Mutational analysis of a minibinder against a DUF222 domain-containing protein

The starting design was a 68-residue minibinder whose first two helices lay against a helical, arginine-rich surface of the target, a DUF222 domain-containing protein from an Acidimicrobiaceae bacterium. All structures and outcomes described here were computed, and none was measured.

Target sequence: MAVTVAPREVVDEVHRASRALGLNADLADRLAVEIAFCEVHHGGGLAAWADLVAAGGDRLADAAHVPFRMTGAEVEARTTGTARIDLEPAVPLAVLARSIRDLDRRGICCTPSPDGRPGTDLVTALDLAVGDPDPTADARIAERSQDALNHGVDVDADLWRLLRGRSHDFLVAESVLDAAHTEGQGGI

Starting binder sequence: MRVRTYREARKIARVVLRAWKEDFEKDGELEKFRPYSLQVRELLAAALDEEERRKFLRNWEEIFEEVL

This is the structural model for those sequences.
Amino acid sequence: MAVTVAPREVVDEVHRASRALGLNADLADRLAVEIAFCEVHHGGGLAAWADLVAAGGDRLADAAHVPFRMTGAEVEARTTGTARIDLEPAVPLAVLARSIRDLDRRGICCTPSPDGRPGTDLVTALDLAVGDPDPTADARIAERSQDALNHGVDVDADLWRLLRGRSHDFLVAESVLDAAHTEGQGGI
Amino acid sequence: MRVRTYREARKIARVVLRAWKEDFEKDGELEKFRPYSLQVRELLAAALDEEERRKFLRNWEEIFEEVL
């Protein structure tokens, strides 16, 4: 069973729920954008978020830092032509998909490709190499993003309910400033 | 090429920052470019010995402004 929601709602709810679980504002914001991007373009973003929460401990926070590790890999690839990032423990594609899209636009090809894979797929490593961007990827992503902005995205109703429950716990603790971050939809 | 000197770090920084600026512009998020760029500064600075690091950090704003 699915419900249709705006991409901005996914960002807001993941942000607030992640804050309720102890992530600081910056990490929660970055993670929320990654999860929302994945939900729109791959599906399984919220499921991956839930899997990380269920794993407990520092798993959610550690996954939220993976995009920062991708920055280091990009610098290395631009320096030597290639780089490899080992992800142990494995992380869901959901925290990588947007970063991989950004790298492709910037001329850094990642292997394995995220194409056709849901956000819950676990990734153990990525190889980065300087290369030509996929000439059709940008247009496909832009078209899907616009469609999601116009018509919403279908998400699992049970996951949405759980997410909103955790988000509500954060709002009861009262942070008006978190509502201002709803403007982050530009990165999906 | 390994990053061991200020000159090498400056060269890599310019390449990365130019590419990042274009992405933030395409996404309509250019206001995030400067705060996010600090990750690149810290990564490259960490690779340098103290003397080269001080020179890199001292000149960071000039490097960043060249990209704008």

On binder helix 1, I12 met target T79, A19 met target R106, and W20 lay against target T71 and R106 while hydrogen bonding to E74. Binder D23 formed salt bridges with target R105 and R106, as did binder D27 with R105, and both aspartates sat near target D102. Binder K26 paired with target D138. On helix 2, E29 paired with target R98, Y36 rested against target R30, Q39 contacted target F68 and T71, and L43 covered target T71 and G72.

Round 1 tested D23N, and for this variant the predicted binding affinity improved greatly. The asparagine gave up the salt bridges but stayed against target R105 and R106, hydrogen bonding to D102 and R105. Relief of the repulsion from D102 probably outweighed the lost ion pairs. The variant became the parent sequence, the base for further mutations.

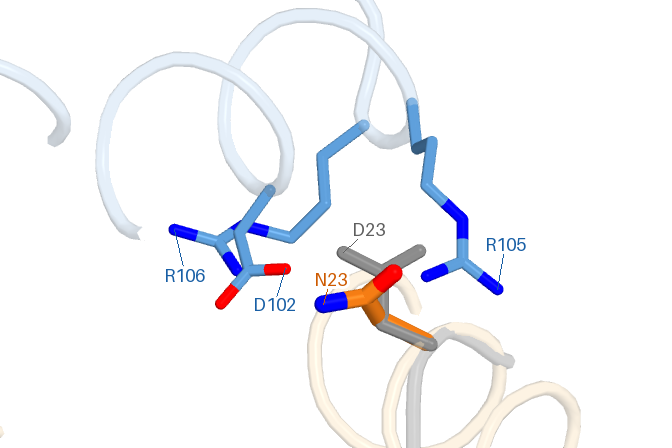
D23N beside target D102, R105 and R106, with the old side chain in gray, the new one in orange and target residues in blue. In every panel, a dashed line is a polar contact in that particular model; the text follows the consensus of the predictions, so the two can differ.

Round 2 combined A19S, N23A, Y36R and Q39E, and the net result was much poorer predicted binding. Binder S19 still met target R106, but A23 lost the asparagine's hydrogen bonds and only grazed target R105. Binder R36 brought a like charge next to target R30, with which binder E39 formed a salt bridge. Truncating position 23 was a plausible cost, though no mutation was isolated.

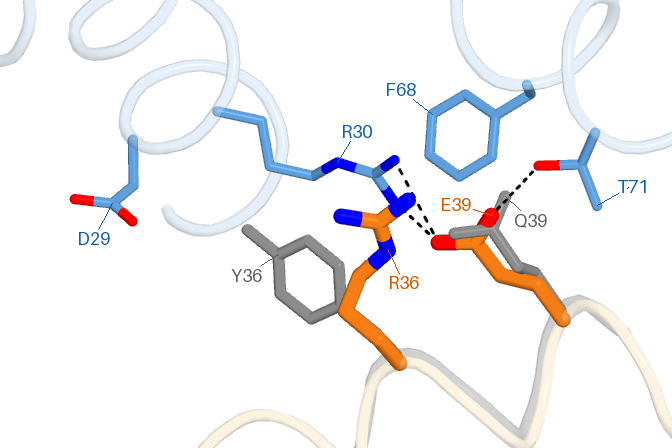
Q39E and Y36R with target D29, R30, F68 and T71.

In round 3, L43V on the binder raised predicted binding above that of the parent sequence. The valine touched the same target residues as the leucine had, T71, G72 and V75, so the contacts did not explain the gain. A shorter hydrophobic side chain may have fitted this patch more easily. L43V was carried forward with D23N.

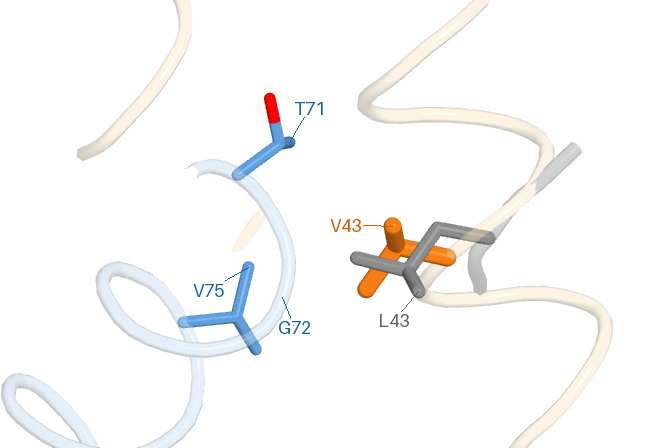
L43V with target T71, G72 and V75.

Round 4 tested Q39E alone, and the predicted affinity held steady. On binder helix 2, the glutamate replaced a hydrogen bond to target R30 with a salt bridge and kept the contacts with F68 and T71. The similar shapes of amide and acid apparently mattered more than their charge. The mutation was not adopted.

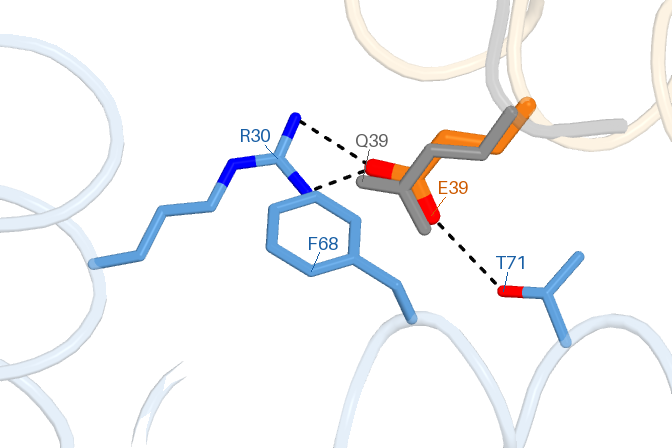
Q39E with target R30, F68 and T71.

Round 5 brought together N23D, K26R, K32Q and Y36E, and the outcome was far poorer computed binding. Binder D23 paired with target R106 but lost hold of R105, while binder R26 kept only a like-charge approach to R105. Binder E36 had no steady contact despite a charge complementary to target R30, and position 32 remained unengaged. Harm from restoring D23 would agree with round 1, although the other mutations may have contributed.

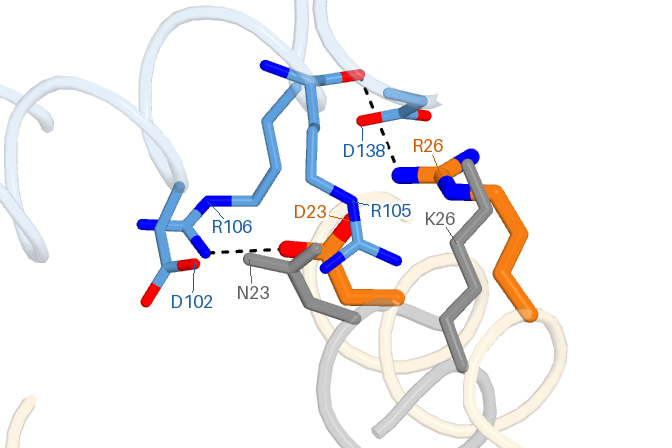
N23D and K26R with target D102, R105, R106 and D138.

In round 6, E29K on the binder lowered predicted binding relative to the parent sequence. The helix 2 glutamate had formed a salt bridge with target R98, whereas the lysine found no lasting partner. Binder D27 also lost its bridge to target R101. An acid appeared to suit this positively charged part of the target better than a base.

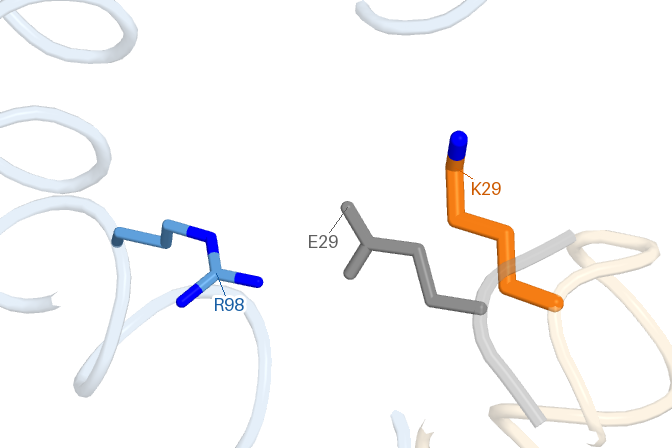
E29K with target R98.

Round 7 tested V15I, W20F, D27G and Y36F, and for this variant the predicted affinity declined steeply. The binder could not be placed reliably, so its new contacts were unknown. Phenylalanine lacks the ring NH with which binder W20 could hydrogen bond to target E74, and glycine lacks the carboxylate that had paired binder D27 with target R101 and R105. Either loss may have mattered.

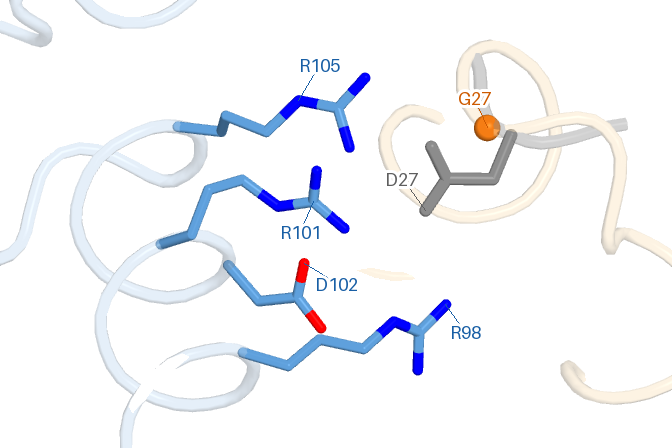
D27G with target R98, R101, D102 and R105, the variant superimposed on the parent's pose.

Round 8 introduced W20H, and the result was poorer predicted binding. The histidine hydrogen bonded to target E74 and R106 and still lay against R106, but it no longer reached T71. A bond to E74 thus seemed insufficient without the larger tryptophan ring spanning from T71 to R106.

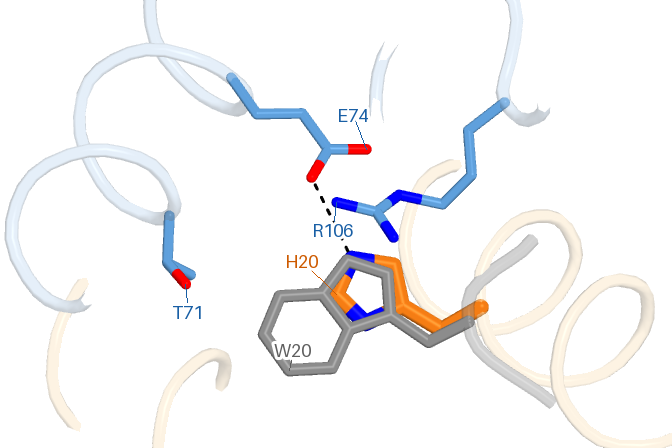
W20H with target T71, E74 and R106.

In round 9, D27Y took modelled binding below that of the parent sequence. The tyrosine traded salt bridges with target R101 and R105 for packing against R105 and D138 and a hydrogen bond to D138. The binder shifted, bringing its I12 and V16 onto target V75 and drawing its A19 off target R106. The new packing apparently did not repay the lost charge pairing.

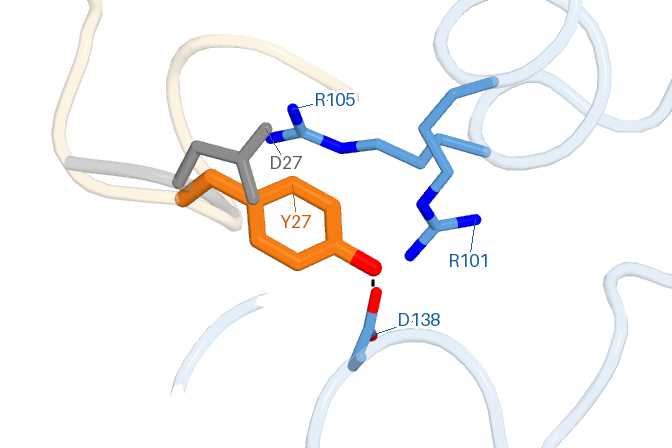
D27Y with target R101, R105 and D138, the parent binder superimposed on the variant's pose.

Round 10 tested W20D, for which the predicted affinity fell sharply. The aspartate lost the ring's contacts with target T71 and R106 and, although it paired with R78, placed a negative charge near E74. The binder shifted, and its N23 parted from target R105. Together with W20H, this suggested that position 20 needed bulk as well as a hydrogen bond donor.

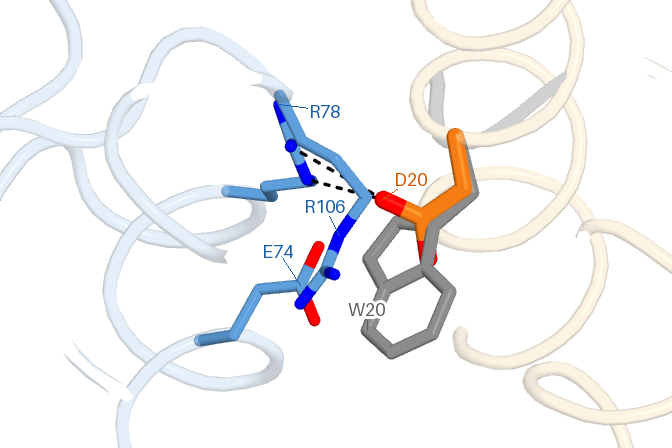
W20D with target E74, R78 and R106, the parent binder superimposed on the variant's pose.

Round 11 combined M1Y, K32T, Y36E and Q39Y, which amounted to much poorer predicted binding. Binder Y1 lay against target V75, E76 and T79 but lacked the earlier backbone hydrogen bond to T79. Binder Y39 spread across target R30, P67, F68 and T71, while binder T32 and E36 had no stable partners. The pose moved, and binder helix 1 lost contacts with target R101 and R105. The added aromatic surface may have come at the expense of the original fit.

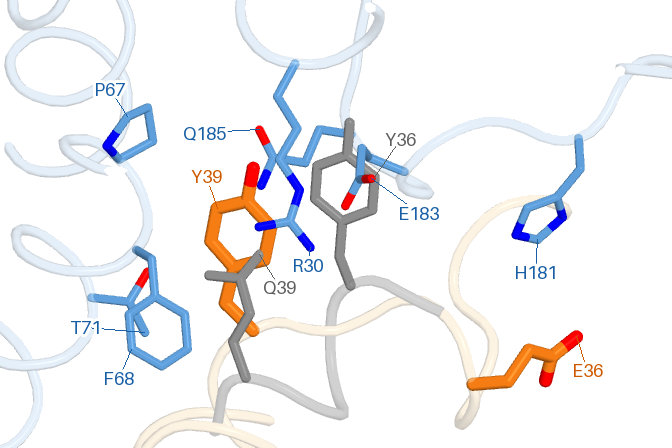
Q39Y and Y36E with target R30, P67, F68, T71, H181, E183 and Q185.

In round 12, R2E, I12M, Y36R and L57A lifted predicted binding above that of the parent sequence. Binder M12 lay against target R78, whereas the isoleucine had met T79, and a flexible methionine can suit the aliphatic stem of an arginine. In the binder's N-terminal loop, E2 left target T80 and only brushed T79. Binder R36 stayed against target R30 despite their like charges, and binder position 57, on helix 3, remained without steady contact. Elsewhere, binder K26 gained a salt bridge with target D138. No single mutation could be credited, and all four entered the parent sequence.

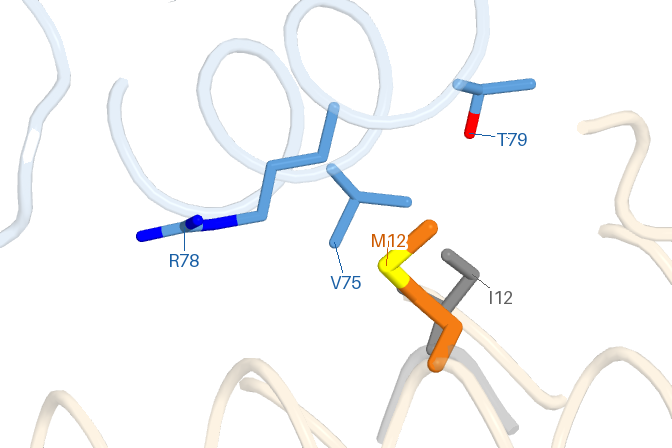
I12M with target V75, R78 and T79.

Round 13 tested M1L, A19R, D27Q and Q39M, and the computed affinity declined greatly. No dependable model of the complex emerged. In the parent sequence, binder A19 had touched target R106, where an arginine could bring crowding and repulsion. D27Q also removed the charge that had paired with target R98, R101 and R105. Neither explanation was tested separately.

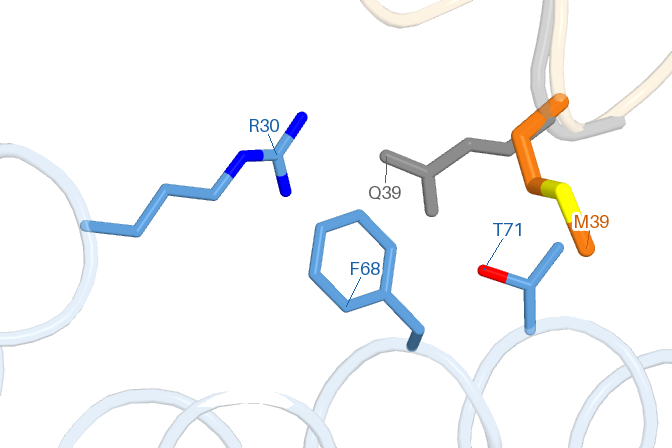
Q39M with target R30, F68 and T71, the variant superimposed on the parent's pose.

Round 14 introduced V16T, and the result was far poorer predicted binding. Both side chains made only glancing contact from helix 1 with target E74, V75 and R78, so the local contacts did not explain so large an effect. Further along the helix, binder N23, K26 and D27 lost contacts with target R106, R105 and R98, respectively. Exchanging a methyl for a hydroxyl may have carried a desolvation cost or altered how the helix sat.

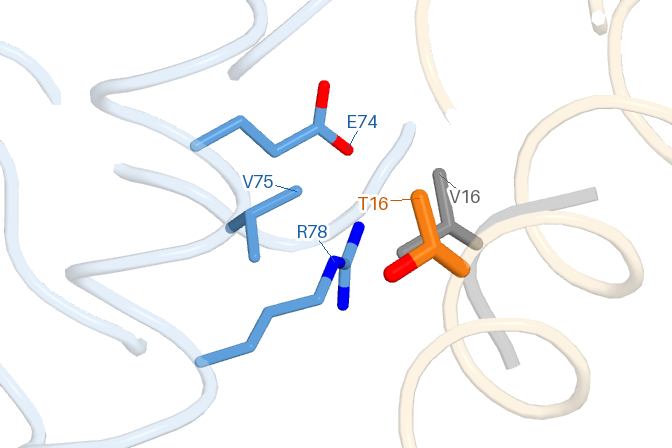
V16T with target E74, V75 and R78.

In round 15, M1I, W20Y, D27E and Q39H left predicted binding far below that of the parent sequence. The binding mode was uncertain, and no cause could be assigned. Binder position 20 stayed aromatic and position 27 acidic, but their altered geometry might have matched target E74 and the nearby arginines less well.

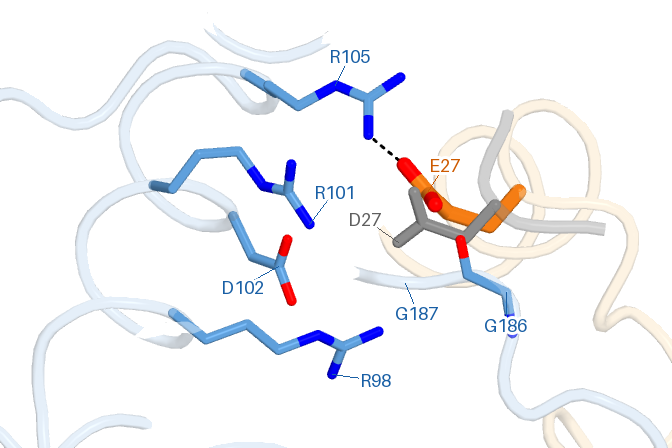
D27E with target R98, R101, D102, R105, G186 and G187.

Round 16 tested M12F, A19F, R36H and L44P, and the expected affinity dropped markedly. The replaced binder residues had touched target R78, R106, R30 and V75, respectively, but the variant gave no trustworthy pose for comparison. Proline could have distorted binder helix 2, and phenylalanine might not have fitted the space occupied by A19.

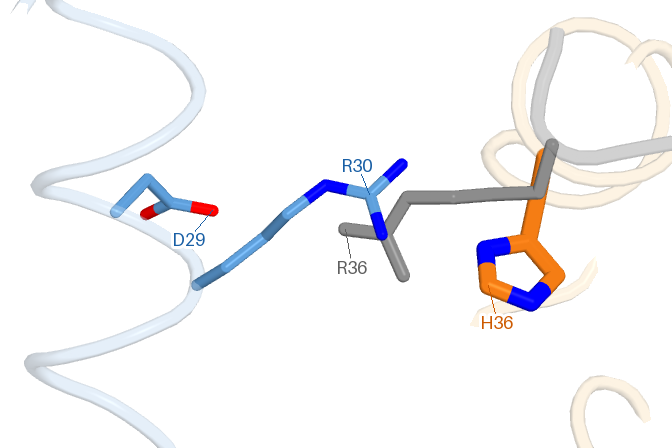
R36H with target D29 and R30, the variant superimposed on the parent's pose.

Round 17 combined V3I, A19T, N23G and L44F, and the net effect was much poorer predicted binding. The variant's position on the target was unresolved. Glycine removed the binder N23 side chain, which had lain against target R105 and R106 and hydrogen bonded to the backbone of D102, and it may also have loosened helix 1. Extra bulk facing target R106 and V75 could have added to the loss.

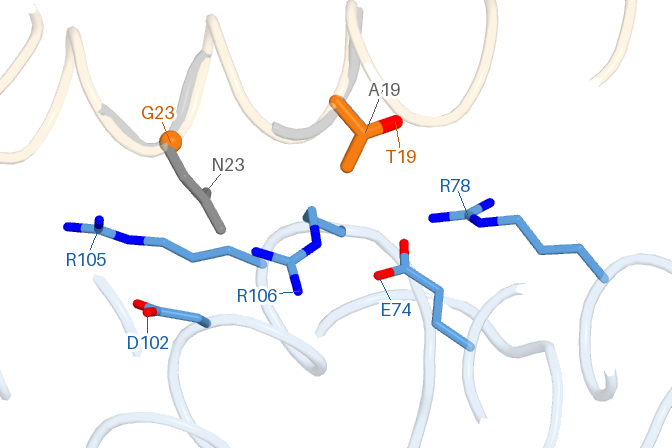
N23G and A19T with target E74, R78, D102, R105 and R106, the variant superimposed on the parent's pose.

The best design overall came from round 12 and carried R2E, I12M, D23N, Y36R, L43V and L57A. Its predicted binding was far better than that of the starting design, and its interface was modelled with confidence.

Final binder sequence: MEVRTYREARKMARVVLRAWKENFEKDGELEKFRPRSLQVREVLAAALDEEERRKFARNWEEIFEEVL

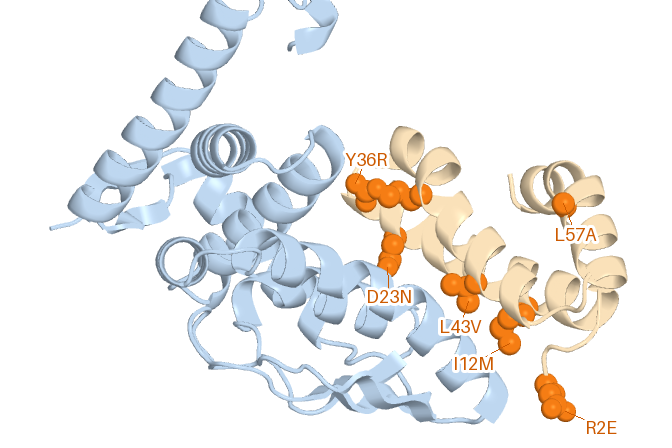
The whole final complex, with the target in pale blue, the binder in pale orange and side chains that differ from the start as orange spheres.

The predictions favored a binder whose first helix carried much of the interface. They preferred tryptophan at position 20, spanning target T71 and R106 and hydrogen bonding to E74, and a neutral amide at position 23, beside target D102. Acids were favored at binder positions 27 and 29, facing target R98, R101 and R105. Negative charge therefore seemed useful on this arginine-rich surface only at particular sites, since aspartate at binder position 20 or 23 fared far worse even while forming salt bridges. Valine was preferred to threonine at binder position 16 and to leucine at position 43, both near target V75.

Binder position 39 accepted glutamine or glutamate, and M12 and R36 were compatible with the best predicted binding, although their separate effects were unknown. Every variant that replaced binder A19 fared far worse, but always alongside other mutations, so alanine there was only a tentative preference. The clearest changes to avoid in the binder, according to the predictions, were shrinking W20, placing an acid at position 23, making position 16 polar, and giving up the negative charge at position 27 or 29.